Editing a minibinder against polyketide cyclase

The target is polyketide cyclase: MSRIRGTLDIARPVEEVFDFVADQRNEPAYNPRMTASTMLTDGPVGVGTRFAATVLSRGKPLGVTIEVTGFDRPRRMATRSVMAGAVVEGEVRLEPTSGGTRFSWDWTVTLGGPGRFAGPAIALIGRHQERTIWTGLKHHLEQDVSGEAQGEKRADAQRDETERHGVDG

The starting binder is: SLTREEVEEELGRIASEHLYTGSTAGFLRDYGRLYERIKDSDDPAILRAARDAYRAYVIFSLFYP

Predicted structure:
Amino acid sequence: MSRIRGTLDIARPVEEVFDFVADQRNEPAYNPRMTASTMLTDGPVGVGTRFAATVLSRGKPLGVTIEVTGFDRPRRMATRSVMAGAVVEGEVRLEPTSGGTRFSWDWTVTLGGPGRFAGPAIALIGRHQERTIWTGLKHHLEQDVSGEAQGEKRADAQRDETERHGVDG
Amino acid sequence: SLTREEVEEELGRIASEHLYTGSTAGFLRDYGRLYERIKDSDDPAILRAARDAYRAYVIFSLFYP
């Protein structure tokens, strides 16, 4: 079992950040490793909402089922994500600041099979991946008021190499 | 003179990027370059982190194709 935590500041209002993140169909727009995210349940996002996502691992698709297990808009959302050999549980927390939002994550990763012997190292990889994802969220949201400029600059750098699953996002 | 935090961040980057691309040759090249910079460290946490990152890469490469 490995714990992954971090925080960063996003220069956007807390309700804007929360609503964008809570609809996990948005994740492909800022996570270049996620190629698809569809909602399996009906209605607004809340406890019991489920998403089916696809991420790339070694250039191949890996399915992830994400269930919302806690929901306290605009401050907290908890989820449980299941993929081959792993369960990731935890939450994101958002606090308003004078400059926008303090965005924090706190995940517990549980590995099965051979992966249970790689727990400490999975935390190293996961720590980097989470910081990359949420830094991508920060940049996406802070530049989306001018979506044309954002799309043009980032598409040249990221679309060619890492944004395979963001084709529809 | 890399700090523990810098080494761990670089290990995470190397492993995650090459797990994403599937490039074992790229992983071994970048890991080897980093290892040469840290192999004489007197901080056992640095050397453990390097060993753990290598092991995780191997496990994922063999068992999660």

All structures here are modelled, and all effects on binding are predicted from those models rather than measured.

The first trial is p.Glu17His/p.Ala56Ile. Binder Glu17, in helix 1, grazes target Arg33, and binder Ala56, in helix 3, rests on target Ala121. The pair leaves the binder predicted to be weaker, so the start remains the working design. No reliable pose emerges. Isoleucine may be too bulky against the target helix, but either edit could be responsible.

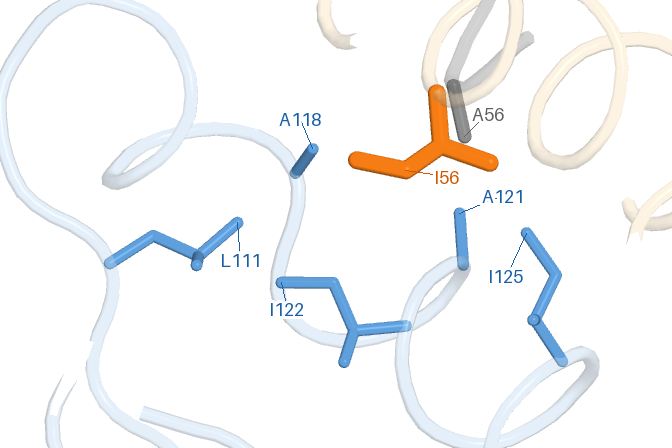
The p.Ala56Ile site near target Ala118, Ala121 and Ile125, with the old side chain gray, the new one orange and target residues blue. In every panel, a dashed line is a polar contact in that particular model; the text goes by what most predictions agree on, which may be fewer bonds.

In p.Glu8Val/p.Asp52Ile, binder Glu8 in helix 1 starts out against target Leu124 and salt-bridged to target Arg127, while binder Asp52 in helix 3 touches target Ala121. This variant is predicted to bind less avidly than the working design. Again the binder cannot be placed with confidence. Valine cannot form the salt bridge, which may be part of the cost.

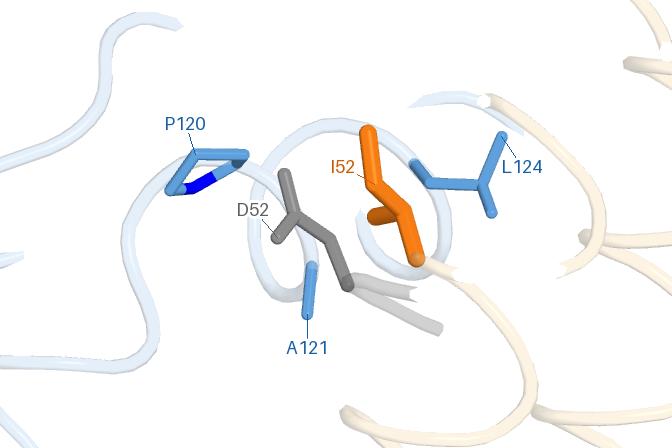
The p.Asp52Ile site with target Pro120, Ala121 and Leu124.

Next, p.His18Tyr replaces a helix 1 histidine that has no lasting contact with the target. The short version: much better predicted binding, and the edit is kept. The tyrosine lies against target Arg58, and binder Leu19, Asp52 and Ile59 pick up target Ile125, Pro120 and Phe117, respectively. Aromatic rings make good partners for arginine, and this one may help seat both helices.

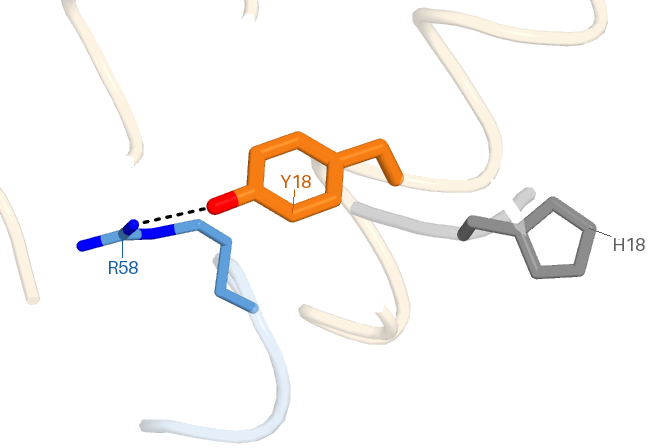
The p.His18Tyr site beside target Arg58.

With p.Leu19Ile/p.Phe60Met, both binder residues start with backbone hydrogen bonds to target Arg58; the leucine also touches target Ile125, and the phenylalanine, in helix 3, target Ala118. The edits leave a weaker binder in the prediction and are dropped. Isoleucine preserves the leucine's contacts, but methionine only skims target Arg58, and binder Ser16 loses a hydrogen bond to target Gln129. The missing ring is the likelier cause, though it is not tested alone.

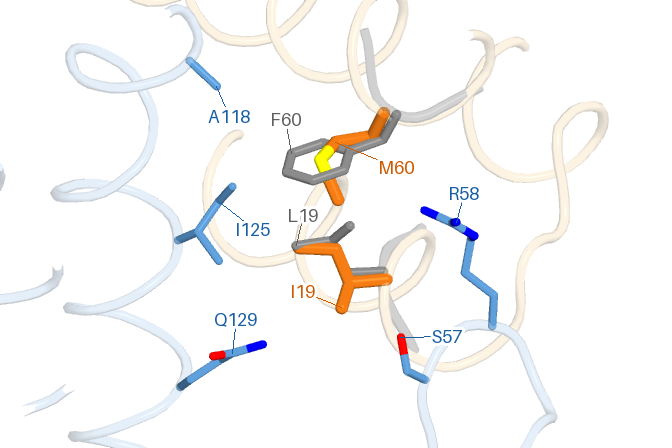
The p.Leu19Ile/p.Phe60Met sites with target Arg58, Ala118, Ile125 and Gln129.

The pair p.Arg55Lys/p.Leu62Arg falls in helix 3, where the original arginine brushes target Phe117 and the leucine has no consistent target partner. The variant is expected to bind more avidly than the working design, and both edits carry forward. The lysine still only brushes that ring, and the new arginine finds no steady partner, so the contacts do not explain the gain.

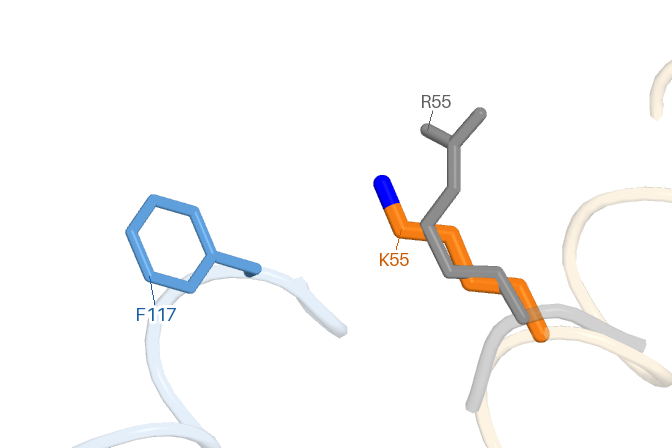
The p.Arg55Lys site beside target Phe117.

Then p.Lys55Ala/p.Phe60Leu removes that lysine and the phenylalanine now nestled against target Ala118 and Ile122. In short, predicted binding is much worse, and neither edit stays. Alanine makes no stable contact, leucine makes a backbone hydrogen bond to target Arg58 without the ring's packing, and binder Leu19 comes off target Ile125. This again suggests that the ring matters, although losing the lysine may contribute.

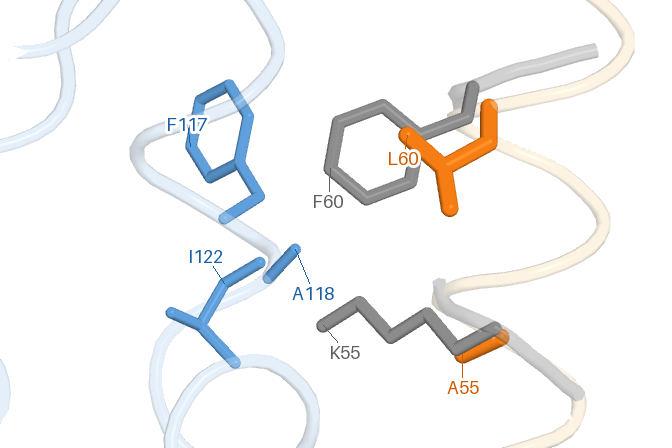
The p.Lys55Ala/p.Phe60Leu sites with target Phe117, Ala118 and Ile122.

In p.Gly12Ala/p.Lys55Phe, the helix 1 glycine lightly touches target Leu124, Ile125 and His128, and the lysine grazes target Phe117. The edits leave a binder predicted to be far weaker and are discarded. Alanine settles on target Leu124 and His128, and phenylalanine on target Phe117, but binder Asp52 loses target Pro120, and binder Ile59 loses target Phe117 and Ala118. Added bulk at either site may displace the packing of helix 3.

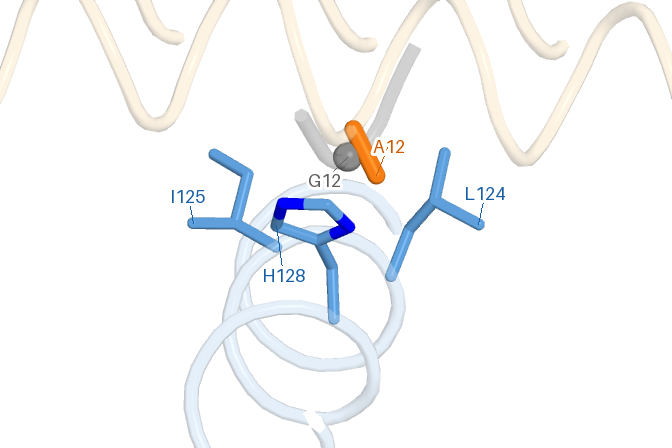
The p.Gly12Ala site with target Leu124, Ile125 and His128.

The trial p.Glu17Asp/p.Ser23Asp changes the glutamate that skims target Arg33 and a loop serine with no regular target contact. This variant is predicted to bind far less avidly than the working design and is set aside. Binder Asp17 forms a salt bridge with target Arg33 and a hydrogen bond with target Ser57, and binder Asp23 pairs with target Arg58. The binder sits differently, however, so these charge pairs may come at the expense of a better overall fit.

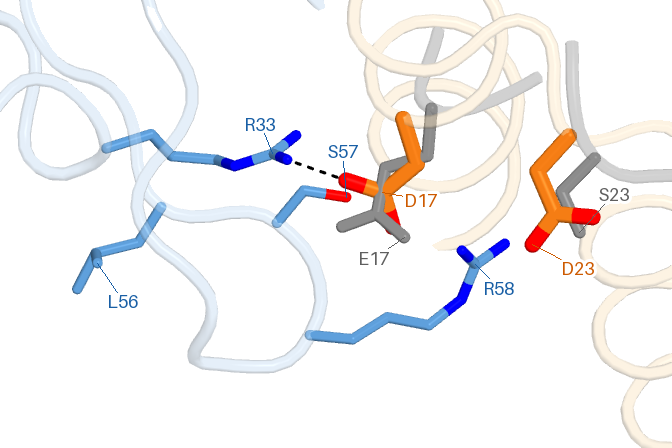
The p.Glu17Asp/p.Ser23Asp sites with target Arg33, Ser57 and Arg58, the old binder superposed on the new pose.

For p.Asp52Lys/p.Pro65Trp, the aspartate rests on target Pro120, and the terminal proline makes a backbone hydrogen bond to target Arg58. The short version: much worse computed binding, so the working design stands. Lysine only grazes target Ala121, and tryptophan's backbone bonds to target Ser57 instead. Binder Ile59 and Tyr64 both leave target Pro114, and the tyrosine also trades target Arg58 for target Gly85. The rearranged tail is a plausible cause, though the charge reversal could matter too.

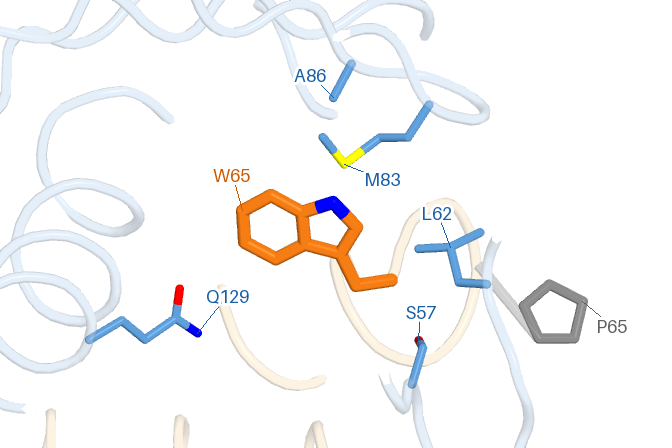
The p.Pro65Trp site with target Ser57, Met83 and Ala86, the old binder superposed on the new pose.

The single edit p.Gly12Glu returns to the glycine facing target Leu124, Ile125 and His128. It leaves a far weaker binder by prediction and is not kept. Glutamate lies against target Leu124 and His128 and forms a salt bridge with target Arg127. Meanwhile, binder Glu8 loses target Leu124 and Arg127, and binder Glu9 loses its hydrogen bond to target His128. The new side chain seems to take over its neighbours' partners in a space that suits glycine.

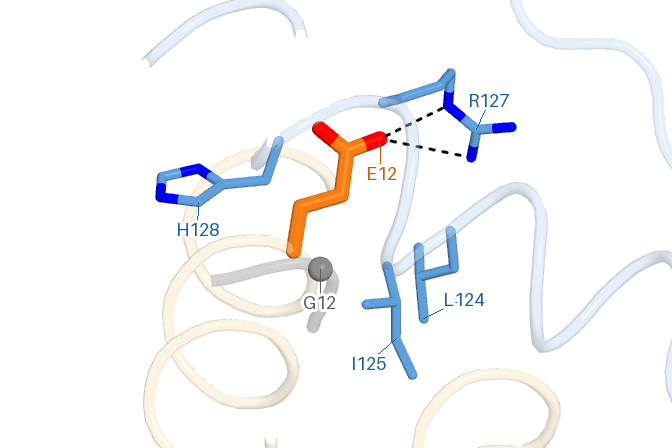
The p.Gly12Glu site with target Leu124, Arg127 and His128.

With p.Leu19Tyr, the outgoing leucine touches target Ile125 and bonds backbone to backbone with target Arg58. The variant is expected to bind much less avidly than the working design and is dropped. The backbone bond survives, but the ring lies on target Arg33 instead of Ile125, and binder Tyr64 loses its packing against target Gly115. Tyrosine is probably too long for the hydrophobic site that both leucine and isoleucine occupy.

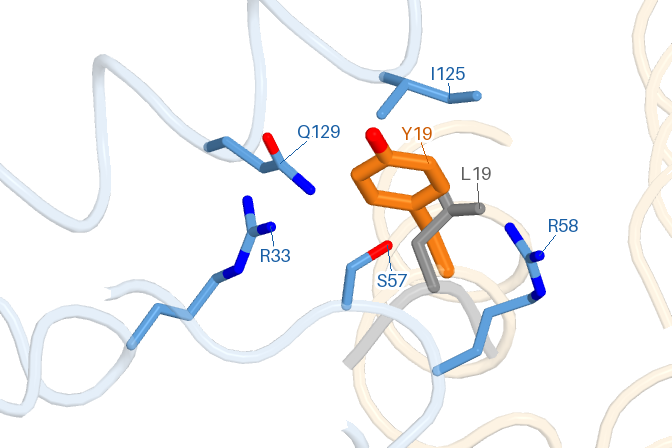
The p.Leu19Tyr site with target Arg33, Arg58 and Ile125.

In p.Leu11Val/p.Ile59Leu, the helix 1 leucine skims target Leu124, while the helix 3 isoleucine sits against target Pro114, Phe117 and Ala118. In brief, predicted binding is far worse, and both edits are discarded. No dependable pose results. Isoleucine's branching may suit that patch, but shortening binder Leu11 could also be responsible.

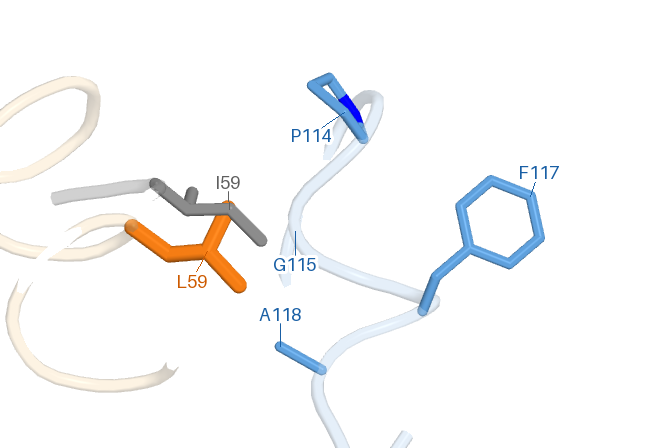
The p.Ile59Leu site with target Pro114, Phe117 and Ala118.

At the end of helix 1, p.Thr21Glu alters a threonine in light contact with target Arg58 and Gly59. It leaves a binder predicted to be weaker, and threonine stays. Glutamate makes the same glancing contacts and no salt bridge, so the decline is unexplained.

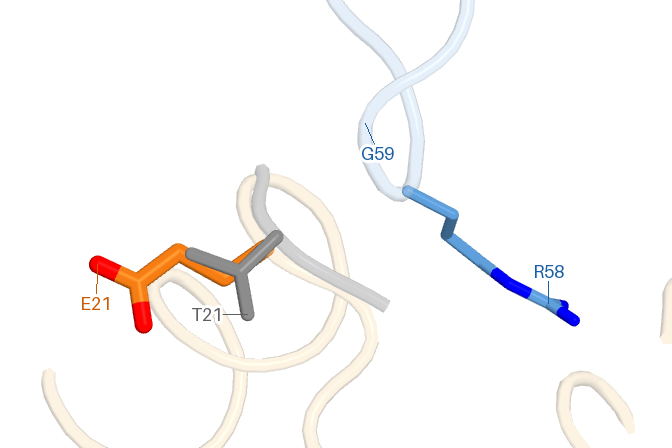
The p.Thr21Glu site with target Arg58 and Gly59.

The edit p.Ala15Leu enlarges a helix 1 alanine resting on target Ile125. The variant is predicted to bind more avidly than the working design and replaces it. Leucine keeps that contact, and binder Phe60 shifts from target Ile122 to Ile125. The longer side chain probably fills out a hydrophobic cluster there.

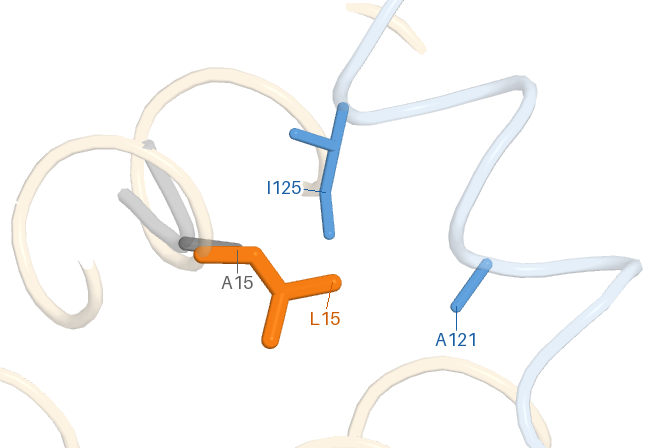
The p.Ala15Leu site with target Ala121 and Ile125.

In the tail, p.Tyr64Thr replaces a tyrosine that lies on target Pro114 and Gly115 and hydrogen-bonds to target Arg58, Gly112 and Gly115. The short version: little change in predicted binding, and tyrosine stays. Threonine makes only a hydrogen bond to target Arg58, and binder Glu17 loses a salt bridge to target Arg33. The contacts do not explain why these losses cost so little.

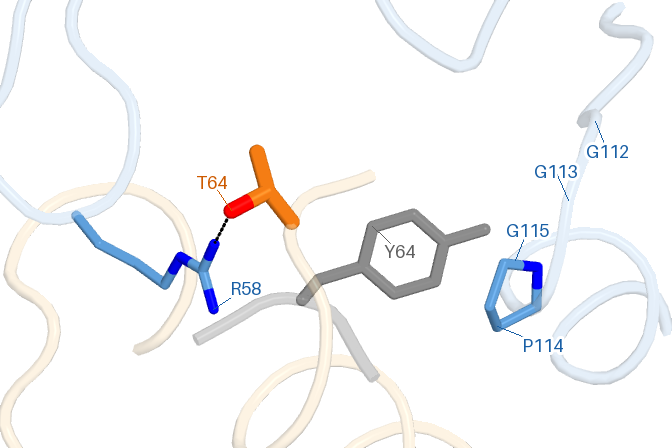
The p.Tyr64Thr site with target Arg58, Gly112, Pro114 and Gly115.

For p.Arg13Phe/p.Gly22Asn, the helix 1 arginine leans on target His128, and the loop glycine brushes target Arg58. The pair leaves a binder predicted to be about equally good and is not adopted. Phenylalanine keeps the histidine contact. Binder Asn22 and Tyr18 gain hydrogen bonds to target Arg58, while binder Tyr20 loses its backbone bond there, so the changes may cancel.

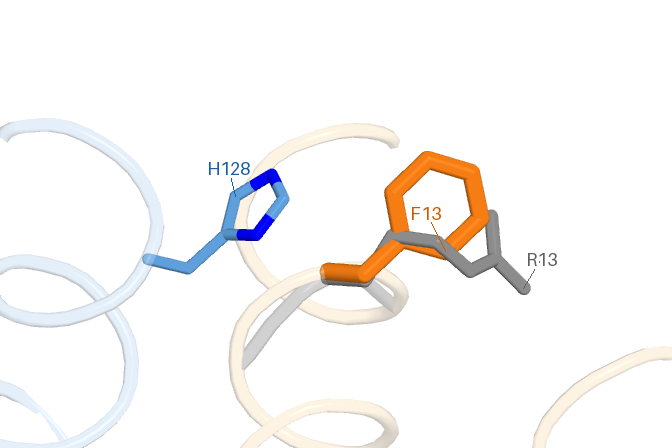
The p.Arg13Phe site beside target His128.

With p.Glu17Ile/p.Ala56Thr, the glutamate starts salt-bridged to target Arg33, and the alanine grazes target Ala118 and Ala121. The variant is expected to bind far less avidly than the working design and is dropped. Threonine presses on both target alanines, but isoleucine finds no lasting partner. Binder Glu9, Ser16 and Phe60 lose contacts with target His128, Arg33 and Ile125, respectively. The lost charge, crowding under helix 3, or both may be to blame.

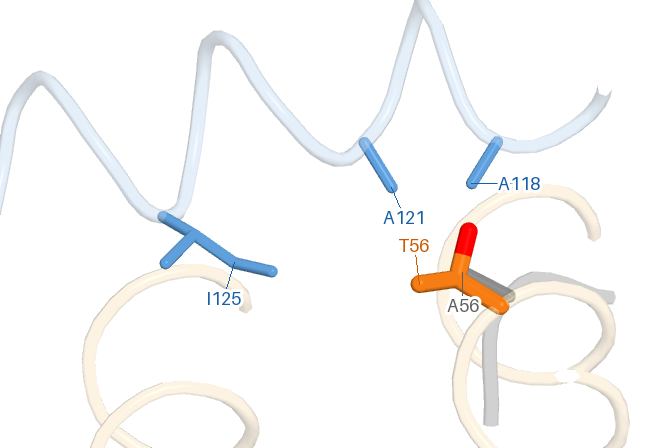
The p.Ala56Thr site with target Ala118, Ala121 and Ile125.

The best design, predicted to bind far better than the start, carries p.Ala15Leu/p.His18Tyr/p.Arg55Lys/p.Leu62Arg: SLTREEVEEELGRILSEYLYTGSTAGFLRDYGRLYERIKDSDDPAILRAARDAYKAYVIFSRFYP

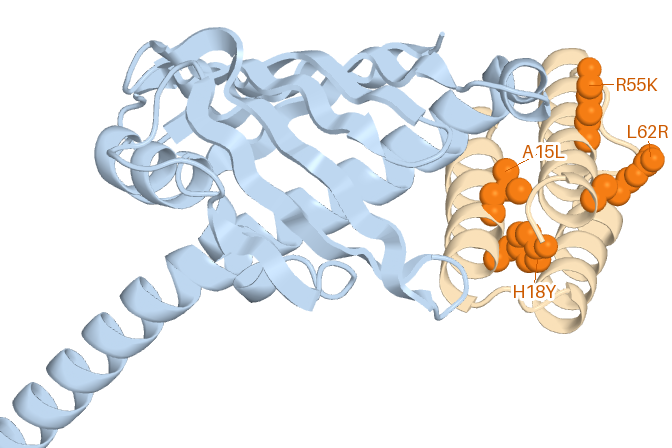
The final complex, with the target pale blue, the binder pale orange and side chains that differ from the start as orange spheres.

The predictions favor a hydrophobic centre, with binder Leu15, Leu19 and Phe60 around target Ile125, and binder Ile59 against target Pro114, Phe117 and Ala118. Beside it, they favor tyrosine at binder position 18, near the backbone bonds that binder Leu19 and Tyr20 make with the target's Arg58 loop. Acidic binder Glu8, Glu9 and Glu17 meet target Arg127, Arg131 and Arg33, respectively. Binder Lys55 and Arg62 are favored as a pair, while positions 13, 22 and 64 appear more tolerant.

The models argue against enlarging binder Gly12, or placing tyrosine at 19 or glutamate at 21. Paired edits also suggest keeping binder position 56 small and 60 aromatic. Extra salt bridges are not favored where they displace existing contacts or shift the pose.